Scientist: The target is a bacterial DUF5348 domain-containing protein, or possibly one domain of it. What is the site like?

Colleague: It spans several strands and neighbouring loops. All structures and outcomes here are computed by a model, not measured.

Scientist: The target sequence is: MQPLLQPLRIPAGWLVQYNNGLYEIDPNPELVPEADGWWIFKEDMLTLWHERHNRLLDVGWYPEGNLEEGHYGLVMYEGDFTGELLYEFKTRDRTVLVAEIERLLWEVSCT

The starting binder, a nanobody numbered sequentially along its chain, is: QVQLQESGGGLVQAGGSLRLSCAASGSFSGRTATGWYRQAPGKQRELLASILPRMPPKYADSVKDRFTISRDNAKNTVYLQINSLKPEDTAVYYCNSLRVGSFSIKEEYWGQGTQVTVSS

Here is the predicted structure of the unmutated complex.
Amino acid sequence: MQPLLQPLRIPAGWLVQYNNGLYEIDPNPELVPEADGWWIFKEDMLTLWHERHNRLLDVGWYPEGNLEEGHYGLVMYEGDFTGELLYEFKTRDRTVLVAEIERLLWEVSCT
Amino acid sequence: QVQLQESGGGLVQAGGSLRLSCAASGSFSGRTATGWYRQAPGKQRELLASILPRMPPKYADSVKDRFTISRDNAKNTVYLQINSLKPEDTAVYYCNSLRVGSFSIKEEYWGQGTQVTVSS
């Protein structure tokens, strides 16, 4: 059974480099079978790149597959992972994560 | 742990070309940057090119018209095509893998290097 991807409001200017792992499912160990944690809650969830402003936004789950003690990690870099870390945020709450993603995307686009 | 092994170096005349390979023992994730560096005797190590999955490659200005980095995901291998070689390109060429783990914790792995020698 394949969960649906999390809907996101992505403003113009952002290119989707990878969006094949941030699902619309909460990290609840009582509801997610243990066997599914490794592919639902993984490090490679979402990567967006803003070419004009040269910003990379990335989302993953850390530690990969660990629903009990893991969290979403949201980061923004100048350029790519070899560049300056501009922002980092962690949460276990998918709704909080989505709000923060969308806030950051709009902030960059309105600059 | 990721292990990296370079190959493809050797002796070549000026104007020639080589294709260097960097084979990885582990899978590349979307959070892994692979770079090619070189170091000539008595000089500092110099970044030449880097590549991430699904991103355009990046090059140092000094080599961008002669070197091309590429990736074969099926073989977990990154290549550096080095063309129009000059004696000043003589160096040990290293590949490097930088994996970004949880919250800016970075894991860096280096290969042993492959010698490129360009004769005039």

Is binding better with threonine in place of Ser104 and tyrosine in place of Lys106, in the binder's CDR3?

Colleague: No, it is predicted to be worse. Neither the start nor this variant docks convincingly, so contacts cannot explain why.

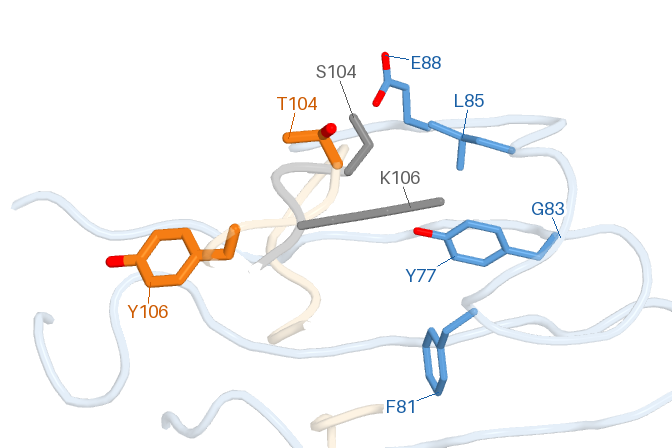
Threonine at 104 and tyrosine at 106 near target Tyr77, Phe81 and Glu88, with old side chains gray, new ones orange and target residues blue. Each close-up shows one of several predicted models, with close polar atoms joined by dashes; the text follows the consensus of the predictions, so the two can differ.

Scientist: Is glutamate in place of Ser29, in CDR1, an upgrade?

Colleague: More of a predicted sidegrade. The binder's placement remains uncertain, and the start stays the incumbent.

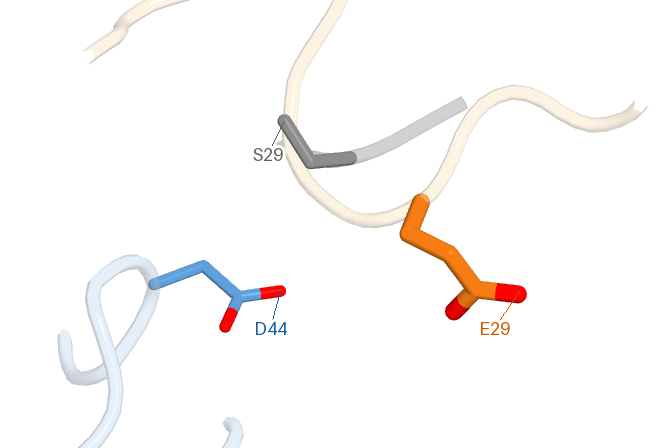
Glutamate at 29 with target Asp44.

Scientist: Say CDR2 gets asparagine in place of Leu52 and serine in place of Met55. Gain or loss?

Colleague: A predicted loss. Both edits trade hydrophobic side chains for polar ones, but there is no reliable pose to interpret.

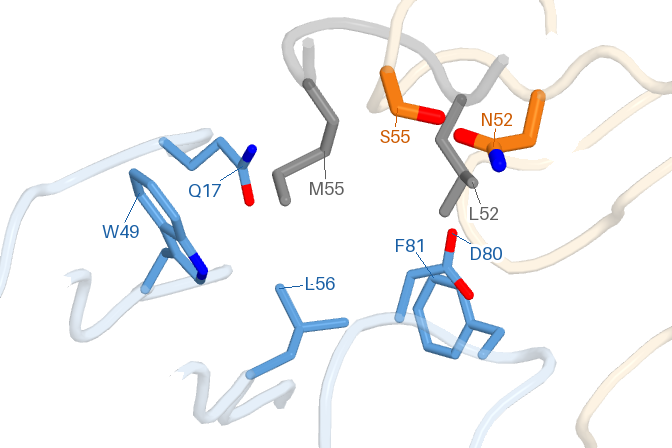
Asparagine at 52 and serine at 55 with target Gln17, Trp49, Leu56 and Phe81.

Scientist: Consider leucine in place of Arg99, in CDR3. What happens to binding?

Colleague: The edit lowers it in the model. A positive charge disappears, though with docking still unresolved, the cause is unclear.

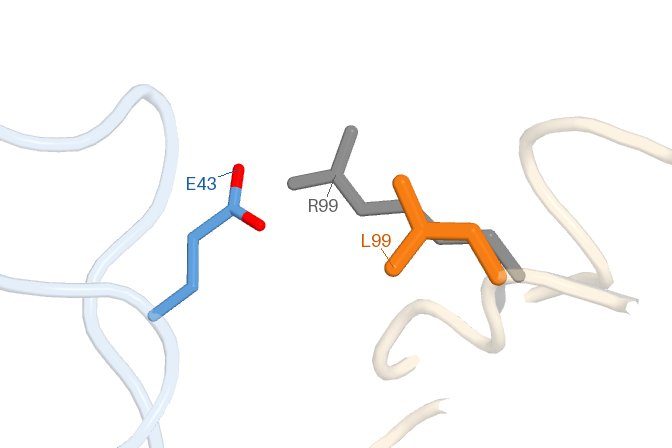
Leucine at 99 with target Glu43.

Scientist: Characterise histidine in place of Gly30 with leucine in place of Met55.

Colleague: Favourable: predicted binding improves, and a credible pose emerges. His30 in CDR1 rests against target Tyr18 and Asp44, and Leu55 against target Gln17 and Trp49. Leucine plausibly suits that aromatic surface, but either edit could be responsible. Both carry forward.

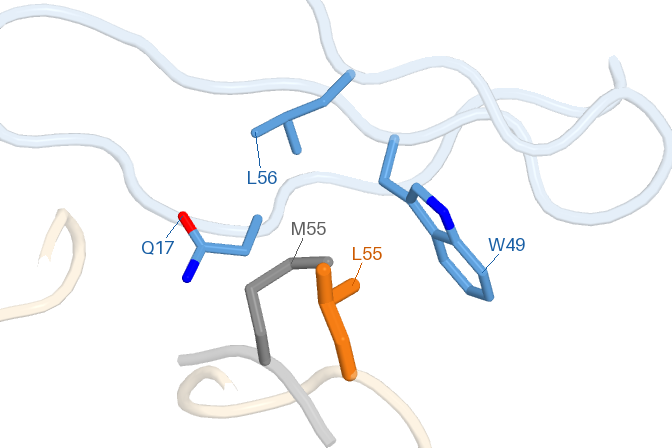
Leucine at 55 with target Gln17, Trp49 and Leu56.

Scientist: With phenylalanine in place of Pro56 and leucine in place of Gly101, does it bind more tightly than the incumbent?

Colleague: No, predicted binding is weaker. The incumbent's Pro56 lies against target Trp49, and its Gly101 grazes target Glu43. The variant has no dependable pose, perhaps because replacing proline and glycine disturbs the loops' shapes.

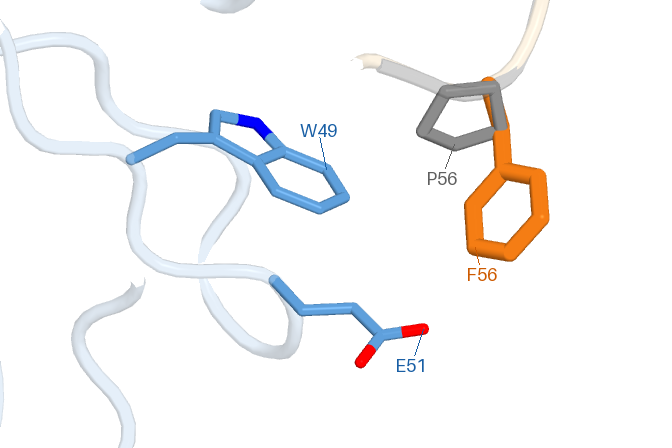
Phenylalanine at 56, overlaid on the earlier pose, with target Trp49 and Glu51.

Scientist: Is binding better with tyrosine in place of Arg54, in CDR2?

Colleague: No, worse in the prediction. Arg54 leans on target Gln17 and hydrogen-bonds to its backbone. With tyrosine the docking becomes uncertain, so a rigid ring may fit poorly here.

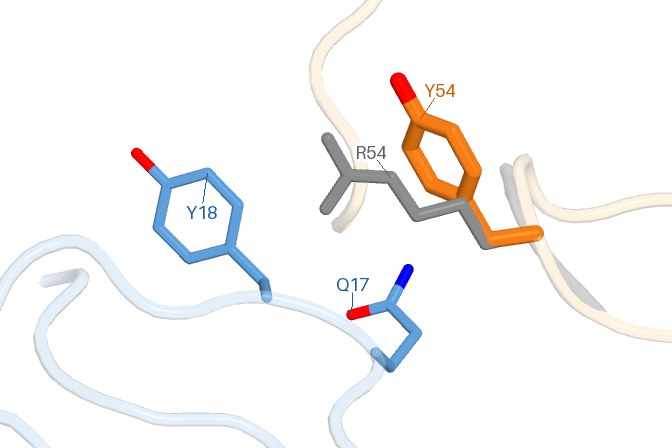
Tyrosine at 54, overlaid on the earlier pose, with target Gln17 and Tyr18.

Scientist: Is threonine in place of Ser50, with arginine in place of Leu55, an upgrade?

Colleague: A predicted downgrade, again without a trustworthy pose. The incumbent's Ser50 only brushes target Asp80 and Thr82, while Leu55 covers target Gln17 and Trp49. A charge may be unwelcome on that patch, though threonine could also contribute.

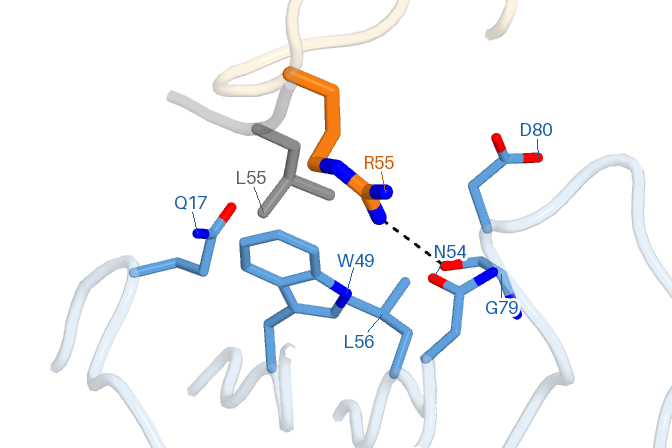
Arginine at 55 with target Gln17, Trp49 and Leu56.

Scientist: Say we put glutamine in place of Lys58, in CDR2. Gain or loss?

Colleague: A large predicted gain, and it is kept. Lysine only skims target Gly79, Asp80 and Thr82; glutamine hydrogen-bonds to target Asn54 and nestles against Gly79. Binder Ser50 gains a hydrogen bond to target Asp80, and binder Leu52 and Phe103 reach target Leu56 and His71, respectively, though binder Ser104 leaves target Leu85. The shorter, neutral amide seems to let the binder seat better.

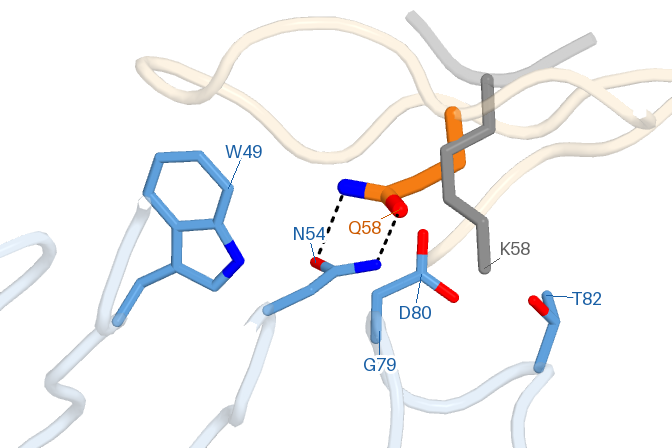
Glutamine at 58 with target Asn54, Gly79 and Asp80.

Scientist: Consider isoleucine in place of Arg31, in CDR1, with leucine in place of Arg54. What happens?

Colleague: Predicted binding falls sharply. Arg31 forms salt bridges with target Asp44 and Asp58 and hydrogen-bonds to target Tyr62 and the Glu43 backbone; isoleucine merely contacts Asp44. Binder positions 30, 53 and 54 also lose hydrogen bonds to target Gln17. Leaving that acidic cluster unpaired is probably costly, but this trial cannot separate the edits.

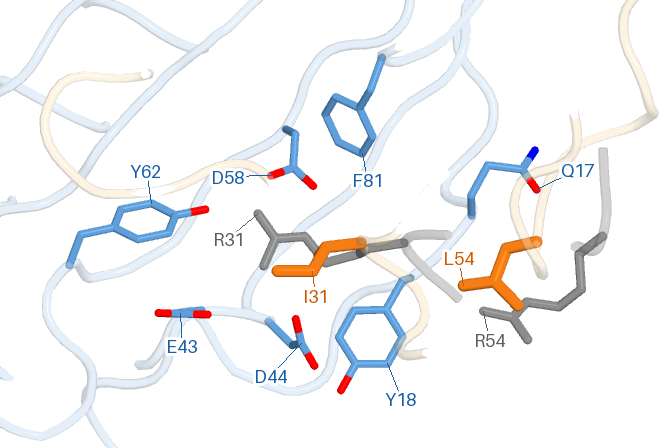
Isoleucine at 31 and leucine at 54 with target Gln17, Asp44, Asp58 and Tyr62.

Scientist: Characterise valine in place of Ala33, in CDR1.

Colleague: Favourable in the model, so it joins the incumbent. Alanine hardly reaches target Asp80, Phe81 and Thr82, whereas valine sits snugly against them. Filling that gap apparently outweighs the hydrogen bonds lost from binder Ser104 and Lys106.

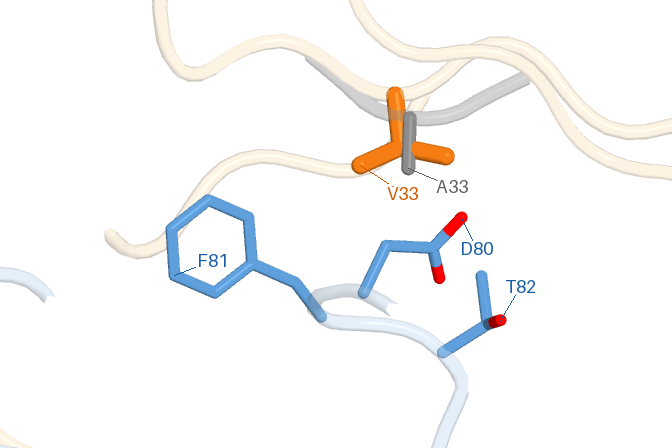
Valine at 33 with target Asp80, Phe81 and Thr82.

Scientist: Does it bind more tightly with glycine in place of His30 and tyrosine in place of Phe103?

Colleague: No, it is expected to bind more weakly. Glycine keeps the backbone hydrogen bond to target Gln17 but loses target Tyr18. Phe103 fills a patch including target Tyr62, His71, Val75 and Phe89, while tyrosine only grazes target Glu88, perhaps because its hydroxyl fits poorly. Binder Arg31 also loses its salt bridge to target Asp44. Either edit may be to blame.

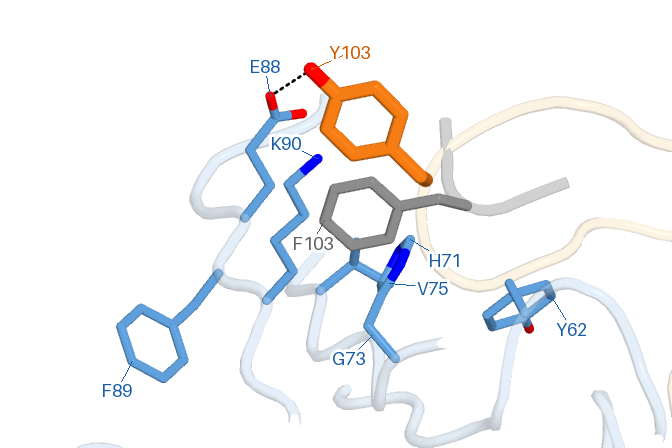
Tyrosine at 103 with target Tyr62, His71, Val75 and Glu88.

Scientist: Is binding better with tyrosine in place of Val100, in CDR3?

Colleague: No, predicted to be about the same, so valine stays. Both touch target Phe81. Tyrosine adds target Tyr77, but binder Leu98 and Lys106 lose their contacts with those rings, which may cancel the benefit.

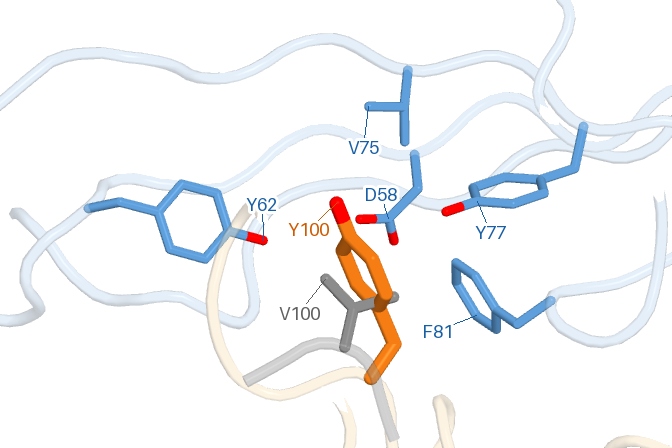
Tyrosine at 100 with target Tyr77 and Phe81.

Scientist: Is asparagine in place of Ser29, with glycine in place of Arg54, an upgrade?

Colleague: A predicted sidegrade, and it is not kept. Position 29 skims target Asp44 either way. Glycine gives up the hydrogen bond to target Gln17, which suggests Arg54 is dispensable and the earlier tyrosine's problem is fit.

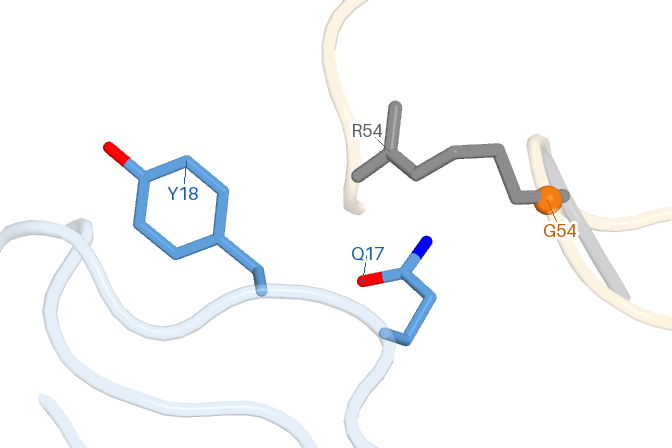
Glycine at 54 with target Gln17 and Tyr18.

Scientist: Say we put aspartate in place of Ser102 and glycine in place of Phe103. Gain or loss?

Colleague: A predicted gain, and both carry forward. Ser102 hardly meets target Tyr62. Aspartate lies against it, hydrogen-bonds to target His71 and forms a salt bridge with target Lys90, despite the like charge of target Glu88 nearby. Glycine surrenders the phenylalanine's broad contact but may give aspartate room. The credit belongs to the pair.

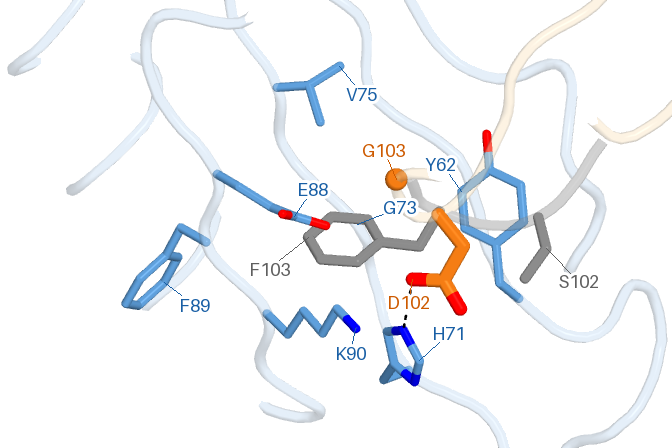
Aspartate at 102 and glycine at 103 with target Tyr62, His71, Glu88 and Lys90.

Scientist: Consider alanine in place of Ser50. What happens to binding?

Colleague: The model lowers it greatly. Removing the hydroxyl ends the hydrogen bond to target Asp80. Binder Leu52 also leaves target Leu56, and binder His30 and Pro53 lose backbone hydrogen bonds to target Gln17. Serine seems to hold this side of the interface in position.

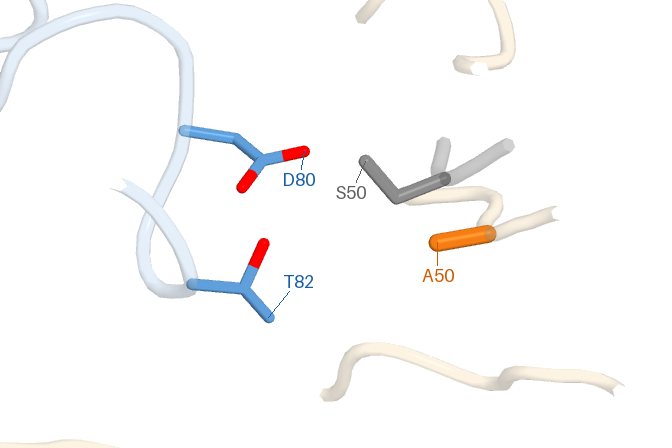
Alanine at 50 with target Asp80 and Thr82.

Scientist: Which design is best overall?

Colleague: The incumbent, with His30, Val33, Leu55, Gln58, Asp102 and Gly103. It is predicted to bind far better than the start, with a confidently modelled interface.

Its sequence is: QVQLQESGGGLVQAGGSLRLSCAASGSFSHRTVTGWYRQAPGKQRELLASILPRLPPQYADSVKDRFTISRDNAKNTVYLQINSLKPEDTAVYYCNSLRVGDGSIKEEYWGQGTQVTVSS

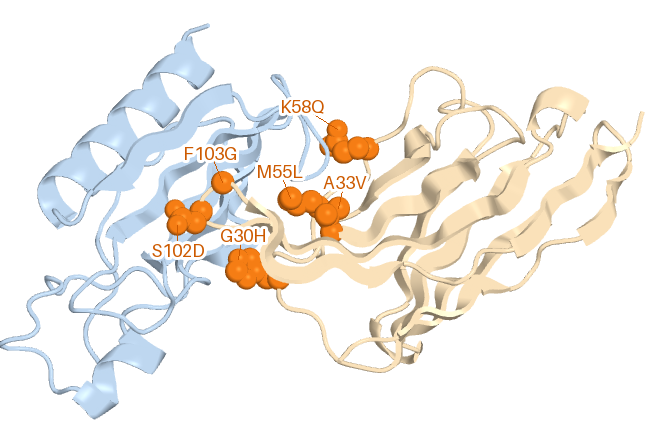
The final complex, with the target pale blue, the binder pale orange and side chains that differ from the start as orange spheres.

Scientist: What does this target want from a binder?

Colleague: The predictions favor serine at binder position 50 to bond with target Asp80, glutamine at 58 for target Asn54, and valine at 33 against the target loop around Thr82. Supported less directly, through paired edits, are arginine at 31 for the target's acidic Glu43, Asp44 and Asp58; histidine at 30 against target Tyr18; leucine at 55 and proline at 56 on target Trp49; and aspartate at 102, beside glycine at 103, for target His71 and Lys90.

They argue against removing the hydroxyl at binder position 50, putting tyrosine at 54 or keeping lysine at 58 and, more tentatively, against a hydrophobic residue at 31 or a charge at 55.